Design review of a minibinder against a Prevotellaceae outer membrane beta-barrel protein

This site asks a binder to cover a broad stretch of beta sheet, where leucines and aromatic rings are interspersed with threonine hydroxyls and bordered by loops carrying both kinds of charge. The chemical problem is to bury the greasy surface without stranding polar groups. The target is an outer membrane protein beta-barrel domain-containing protein from Prevotellaceae.

Target sequence: MKKLLLTIACMFTGMGAFAQMEGIELGGRLNFSYDRPHLGIGVVGRYHINDHFRPEVTLNFYPKDGKIDPAWDLNANLHYIFDITDRFKLYPLGGIGVIGYDSHTWLGANLGGGLQFNISKNLHLTAETYYQFVDGDARGITNVGLVYVF

The starting binder has 75 residues and meets the target with two helices: PSKETKIKMKAINLKVIAVNEAKVLKIFAEFIEKAENPSEEEALKLFGEAFEKIEKEFEKLKKTQEELLAKLLSD

Predicted structure:
Amino acid sequence: MKKLLLTIACMFTGMGAFAQMEGIELGGRLNFSYDRPHLGIGVVGRYHINDHFRPEVTLNFYPKDGKIDPAWDLNANLHYIFDITDRFKLYPLGGIGVIGYDSHTWLGANLGGGLQFNISKNLHLTAETYYQFVDGDARGITNVGLVYVF
Amino acid sequence: PSKETKIKMKAINLKVIAVNEAKVLKIFAEFIEKAENPSEEEALKLFGEAFEKIEKEFEKLKKTQEELLAKLLSD
């Protein structure tokens, strides 16, 4: 517990260096995986290459829930942003992920989309739903979150 | 589980996804309506309320999906 908190604090210090780079977005998410089902939380980082393309990295943790063992996943996704209005965006997404469960890891491919509402210039509400394809099977994921734009 | 059972499980998952998306969109719409031109402090407060609603909906959905899967496997 104390070592985890120190590690998180060190990550936030490193994120401060990223926050000086224009186009950086950082935030957190509530995640729902439909396959078990399993509820989790995550952190997200995004970078605007331009007005349309936005790579995204997420790290998600799904704590033990009764009989369901803890899990994690790490994803690298790319967004293509469609501007519906000045404050409302829609984006298909695709990418890859690594999923950890029960001391095993799997590689997956992600495909889906998301919605973004710009509450302000610096604060964006998000919702994403995608399928993660793993070894001939698939799991659905929905997340909702908040992202701070630097 | 059999191939037929896996297909039925995926159909349940798709149904649950569709229901969840509708509920999330409704909560977002309510938040957006309340958050017209808010200060950052007001926006964070309203997001906290919406987040709590979404967390509760996810817990309800988890129970529903567990029930549907249990019914399928009991056959």

Every statement about binding, like every structure, comes from computation rather than measurement. Each mutant is made from and compared with the template, meaning the best design so far.

The mutation p.Leu69Tyr is a predicted gain for binding. Leu69, late in the binder's second helix, has no consistent target partner, whereas tyrosine brushes the target loop from Tyr34 to Pro37. A longer side chain with a polar tip plausibly suits this partly polar loop, although the contact is light. Tyr69 enters the template.

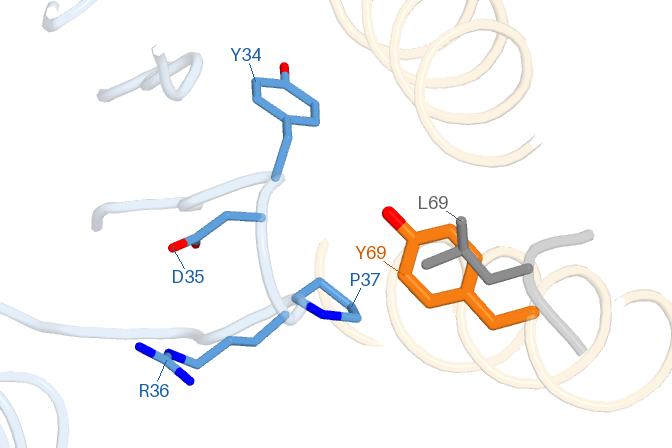
Binder p.Leu69Tyr beside target Tyr34, Asp35, Arg36 and Pro37, with the old side chain gray, the new one orange and target residues blue. Throughout, dashed lines are the polar contacts of just the one model drawn; the text counts only contacts that most of the models share.

For the mutant with p.Asn20Tyr and p.Gln65Ile, the interface is predicted to bind far worse. In the template, both helices hold target Tyr34: Asn20 on the first rests against it and hydrogen-bonds to it, while Gln65 on the second bonds to its backbone. The mutant cannot be placed reliably on the target. Losing these amides is a likely cause, but their effects cannot be separated, and neither mutation is kept.

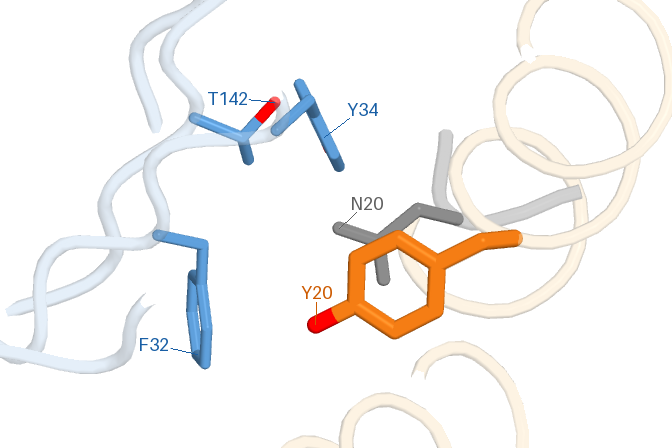
Binder p.Asn20Tyr with target Phe32, Tyr34 and Thr142.

Consider p.Glu21Ile with p.Pro38Ala. Together they hurt predicted binding. Binder Glu21, in the first helix, hydrogen-bonds to target Thr129 and Thr142, while isoleucine only grazes Thr129. In the binder's connecting loop, alanine gives up proline's faint contact with target Arg87 and Ile119. The cost could lie in the missing bonds, a more flexible loop or both, and a new backbone bond from binder Glu36 to target Arg87 does not offset it. The template stands.

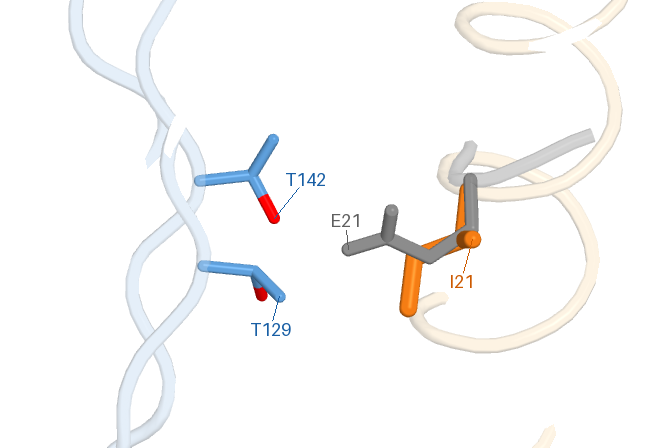
Binder p.Glu21Ile with target Thr129 and Thr142.

The computed outcome of p.Ile17Trp with p.Leu61Ala is an improvement in target engagement. Ile17, in the binder's first helix, lies against target Tyr34 and Tyr131. Tryptophan keeps those partners, reaches Tyr130 and Gly140, and hydrogen-bonds to Thr129 and Thr142. On the second helix, Ala61 still meets target Phe32 as leucine does. An indole, with its broad face and donor nitrogen, seems well matched to a patch of tyrosines and threonines, though the gain belongs to the pair. Both mutations are carried forward.

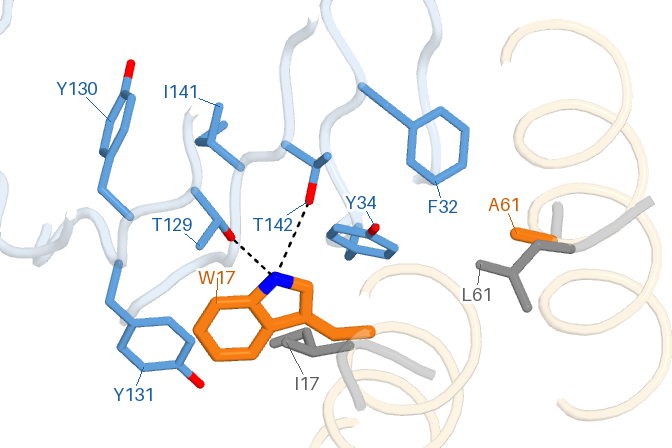
Binder p.Ile17Trp and p.Leu61Ala with target Phe32, Tyr34, Thr129, Tyr131 and Thr142.

The mutation p.Leu25Ser is worth a look, because it impairs predicted binding. Leu25 in the binder's first helix only skims target Leu115, and serine has no lasting contact. Nearby, binder Phe28 loses target Phe117 and Thr126. Leucine may therefore support the neighbouring packing, or the helix itself, better than a small polar residue can. It stays.

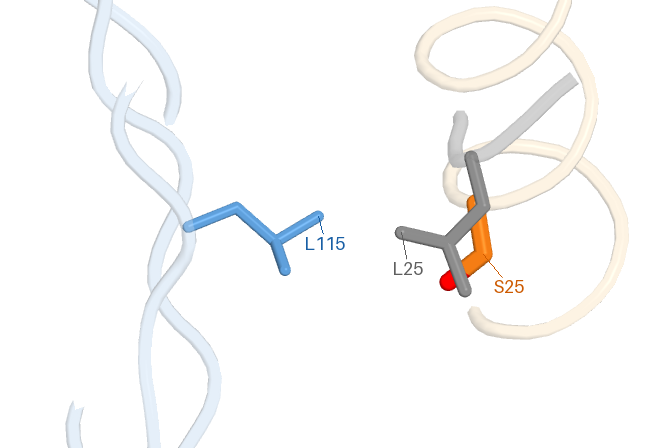
Binder p.Leu25Ser with target Leu115.

The sequence containing p.Lys62Glu and p.Gln65Arg is expected to bind far more loosely. Binder Lys62 lies across target Phe32 and Pro37 and forms a salt bridge with target Asp65, while binder Gln65 holds the backbone of target Tyr34. No dependable bound arrangement emerges for the mutant. Glutamate would bring like charges together, and arginine may fit the loop poorly, but both explanations are inferences. The template is unchanged.

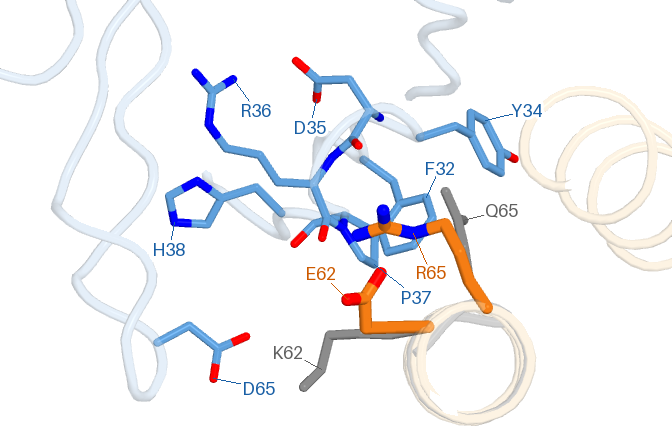
Binder p.Lys62Glu and p.Gln65Arg, overlaid on the template's pose, with target Phe32, Tyr34, Arg36, Pro37 and Asp65.

The pairing of p.Phe28Ile and p.Phe58Ala is a loss for modelled binding. Phe28 on the binder's first helix spans target Leu115 to Phe117 and Leu125 to Ala127, whereas isoleucine reaches only Leu125. Phe58 on the second helix covers target Leu30, Phe32, Leu39 and Thr142, whereas alanine retains only Phe32. Lost contacts need not be the whole explanation: isoleucine's branching near the backbone may sit badly in the helix, and alanine may leave a cavity. Neither is adopted.

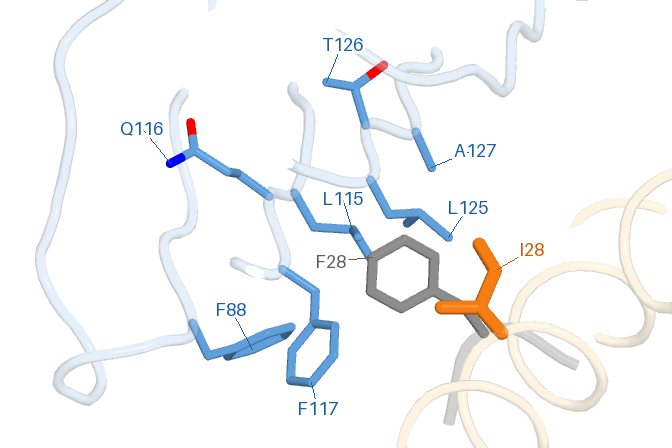
Binder p.Phe28Ile with target Leu115, Phe117, Leu125 and Ala127.

For the mutant with p.Phe58Leu and p.Lys62Phe, the modelled interface binds far worse. The mutations shrink the side chain facing target Leu30, Phe32 and Leu39 and remove the charge that pairs with target Asp65. The mutant's placement is too uncertain to describe new contacts. Phenylalanine cannot replace lysine's salt bridge, which may matter, but this pair alone cannot assign the loss. Both mutations are dropped.

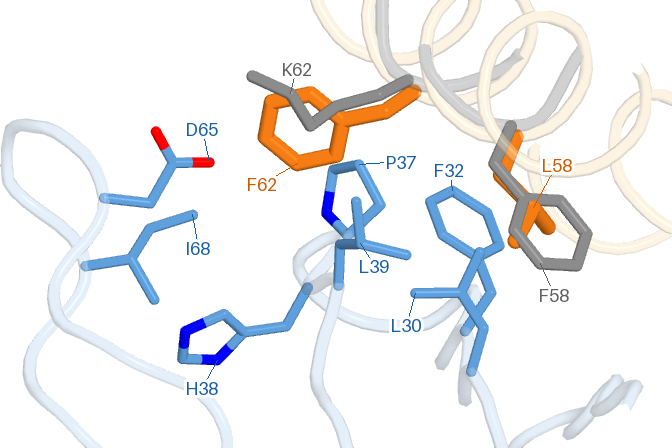
Binder p.Phe58Leu and p.Lys62Phe, overlaid on the template's pose, with target Leu30, Phe32, Pro37, Leu39 and Asp65.

Take p.Trp17Gly with p.Glu55Ile. They hurt predicted binding severely. Glycine gives up the packing and hydrogen bonds of binder Trp17, leaving a glancing contact with target Tyr34. On the second helix, Ile55 keeps glutamate's contact with target Leu30 but not with Met1. Removing the indole looks the likelier cause, especially as glycine also tends to destabilize helices, though it is not tested alone. The template holds.

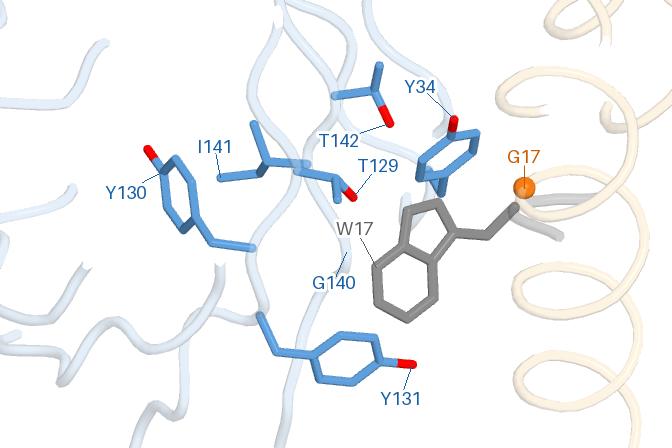
Binder p.Trp17Gly with target Tyr34, Thr129, Tyr130, Tyr131 and Thr142.

The predicted outcome of p.Phe58Leu alone is essentially no change in engagement. Leucine keeps target Phe32 and lets go of Leu30, Leu39 and Thr142. Polar contacts shift elsewhere: binder Glu21 gains a bond to target Tyr34, while binder Lys10 loses its salt bridge with target Asp137. A medium hydrophobic residue apparently suffices here, which points to p.Lys62Phe, alone or in combination, as the trouble in the earlier pair. The template retains Phe58.

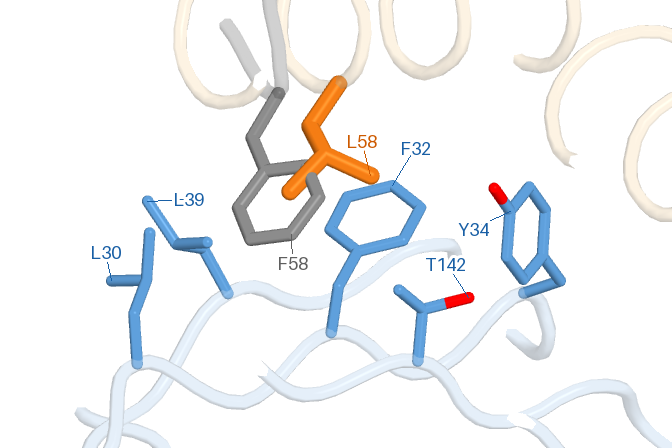
Binder p.Phe58Leu with target Leu30, Phe32, Leu39 and Thr142.

The combination of p.Phe28Leu and p.Glu66His is worth a look, because it improves predicted binding. Of phenylalanine's target partners, Leu28 keeps only Leu125, so contact area does not explain the gain. On the second helix, His66 rests on target Pro37 as glutamate does, but without putting a negative charge near target Asp65. Relief of that repulsion is a reasonable inference, and leucine also suits helices, but neither effect is isolated. Both mutations join the template.

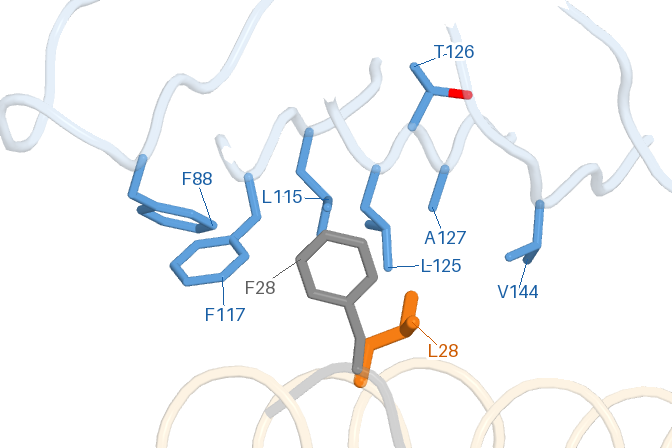
Binder p.Phe28Leu with target Leu115, Phe117, Leu125 and Ala127.

The sequence containing p.Leu28Glu and p.His66Asp is predicted to bind much more loosely. Binder Glu28 loses target Leu125 and sits at the fringe of Leu115, Ala127 and Val144, which offer its charge no partner. Binder Asp66 makes only slight contact with target Arg36 and Pro37 and returns an acid to the neighbourhood of target Asp65. Either carboxylate could be costly, and neither is kept.

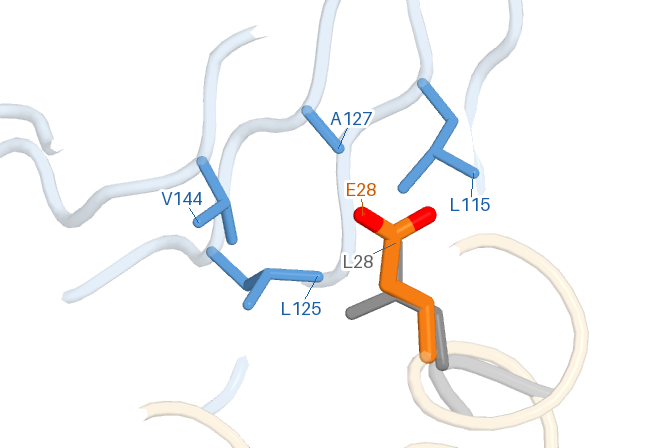
Binder p.Leu28Glu with target Leu115, Leu125, Ala127 and Val144.

Combining p.Phe31Ile with p.Gln65Met is a predicted loss for binding. Phe31, late in the binder's first helix, nestles against target Phe117, Ile119 and Leu125, and isoleucine holds none of them. Binder Met65 lies on target Tyr34 and Pro37 but lacks glutamine's hydrogen bond to the Tyr34 backbone. Shorter reach at one end of the site and a missing amide at the other may both contribute. The template stays as it is.

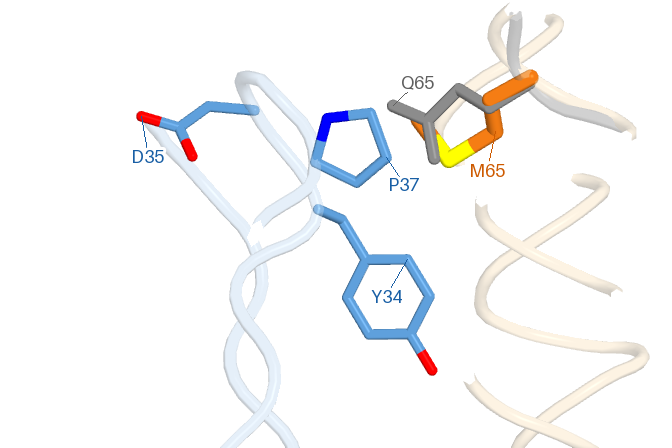
Binder p.Gln65Met with target Tyr34, Asp35 and Pro37.

For the p.Ala43Glu mutant, the modelled interface binds about the same. Ala43, early in the binder's second helix, just reaches target Ile119. Glutamate settles against that residue and adds a salt bridge with target Arg87, while binder Glu40 gains a bond to target Ser120. At the edge of the site, such interactions may only repay the cost of displacing water. The mutation is not carried forward.

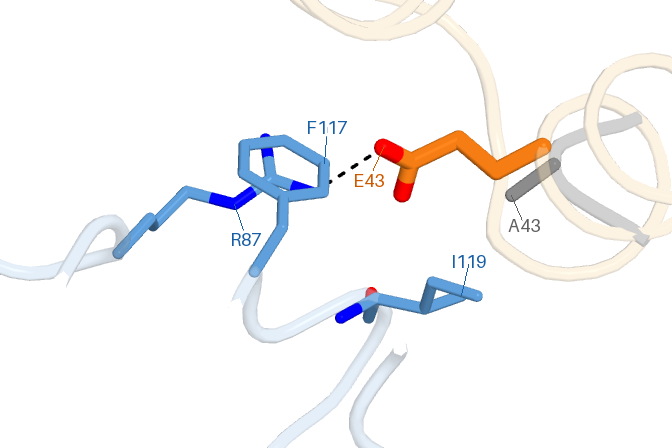
Binder p.Ala43Glu with target Arg87, Phe117 and Ile119.

Now consider p.Trp17Gly with p.Gln65Arg. They greatly weaken predicted binding. Binder Gly17 again leaves the tyrosine and threonine patch almost untouched. Binder Arg65 bonds to the backbone of target Asp35 and Arg36 instead of Tyr34, and binder Asn13, Val16 and Tyr69 lose contacts with that loop. The shared glycine suggests a common cause with the earlier mutant, although arginine may add to the damage. Neither is retained.

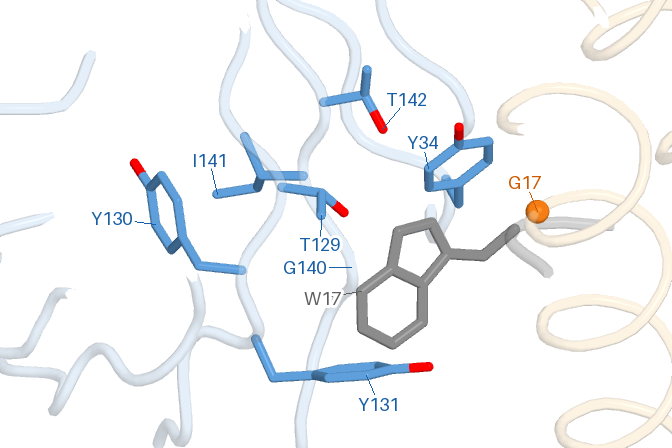
Binder p.Trp17Gly with target Tyr34, Thr129, Tyr130, Tyr131 and Gly140.

The computed outcome of p.Glu21Ile with p.Asn37Lys is no appreciable change in engagement. Binder Ile21 stays against target Thr129 but cannot bond to Thr142, and Lys37 in the binder's loop loses asparagine's marginal contact with target Arg87. Glutamate's hydrogen bonding thus seems dispensable in this template. The earlier loss involving p.Glu21Ile might reflect p.Pro38Ala, or the absence of Trp17 to serve the same threonine patch. The template is kept.

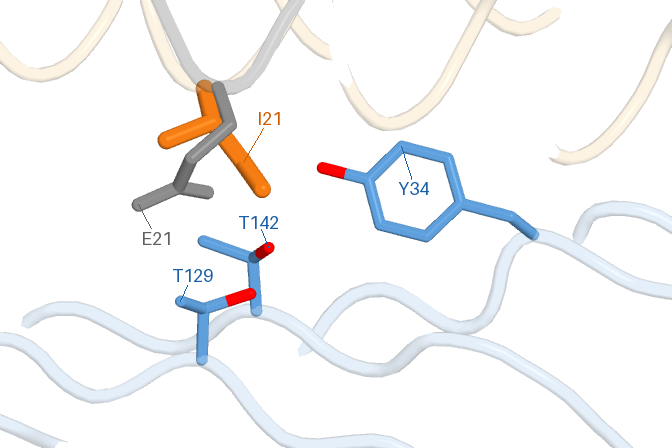
Binder p.Glu21Ile with target Tyr34, Thr129 and Thr142.

The best design of the series carries p.Ile17Trp, p.Phe28Leu, p.Leu61Ala, p.Glu66His and p.Leu69Tyr. It ranks far above the start in predicted binding, and its interface is modelled with confidence.

Final sequence: PSKETKIKMKAINLKVWAVNEAKVLKILAEFIEKAENPSEEEALKLFGEAFEKIEKEFEKAKKTQHELYAKLLSD

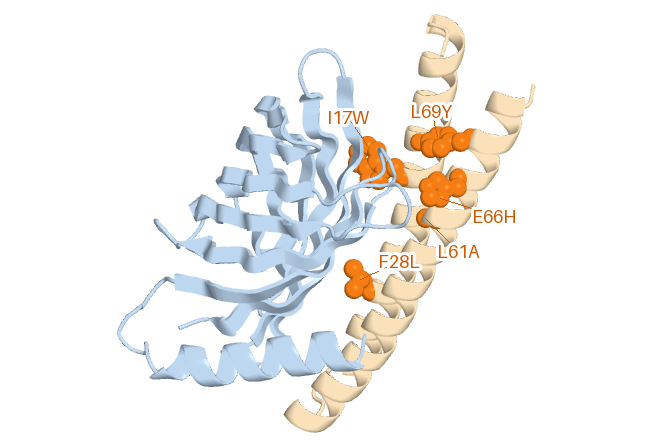
The whole final complex, with the target pale blue, the binder pale orange and side chains that differ from the start as orange spheres.

The predictions favor a binder that surrounds target Tyr34 with aromatic surface and hydrogen bonds. That means tryptophan at binder position 17, reaching across to target Tyr131 and Thr129, amides at 20 and 65, and tyrosine at 69 beside the loop. Near target Asp65, they favor lysine at binder position 62 and histidine over an acid at 66. Along the hydrophobic strands, they favor leucine at binder positions 25 and 28, phenylalanine at 31, and phenylalanine or leucine at 58, with alanine sufficient at 61. Binder Leu44, Phe47, Phe51 and Ile54 also cover the sheet but are untested.

The changes to avoid are glycine at 17, serine at 25, charge at 28, isoleucine at 28 or 31, alanine at 58, and replacement of binder Asn20, Pro38, Lys62 or Gln65. An extra salt bridge from position 43 brings no predicted benefit. Most of these preferences rest on paired mutations, so the most direct evidence is for Tyr69, Leu25 and the tolerance at positions 43 and 58.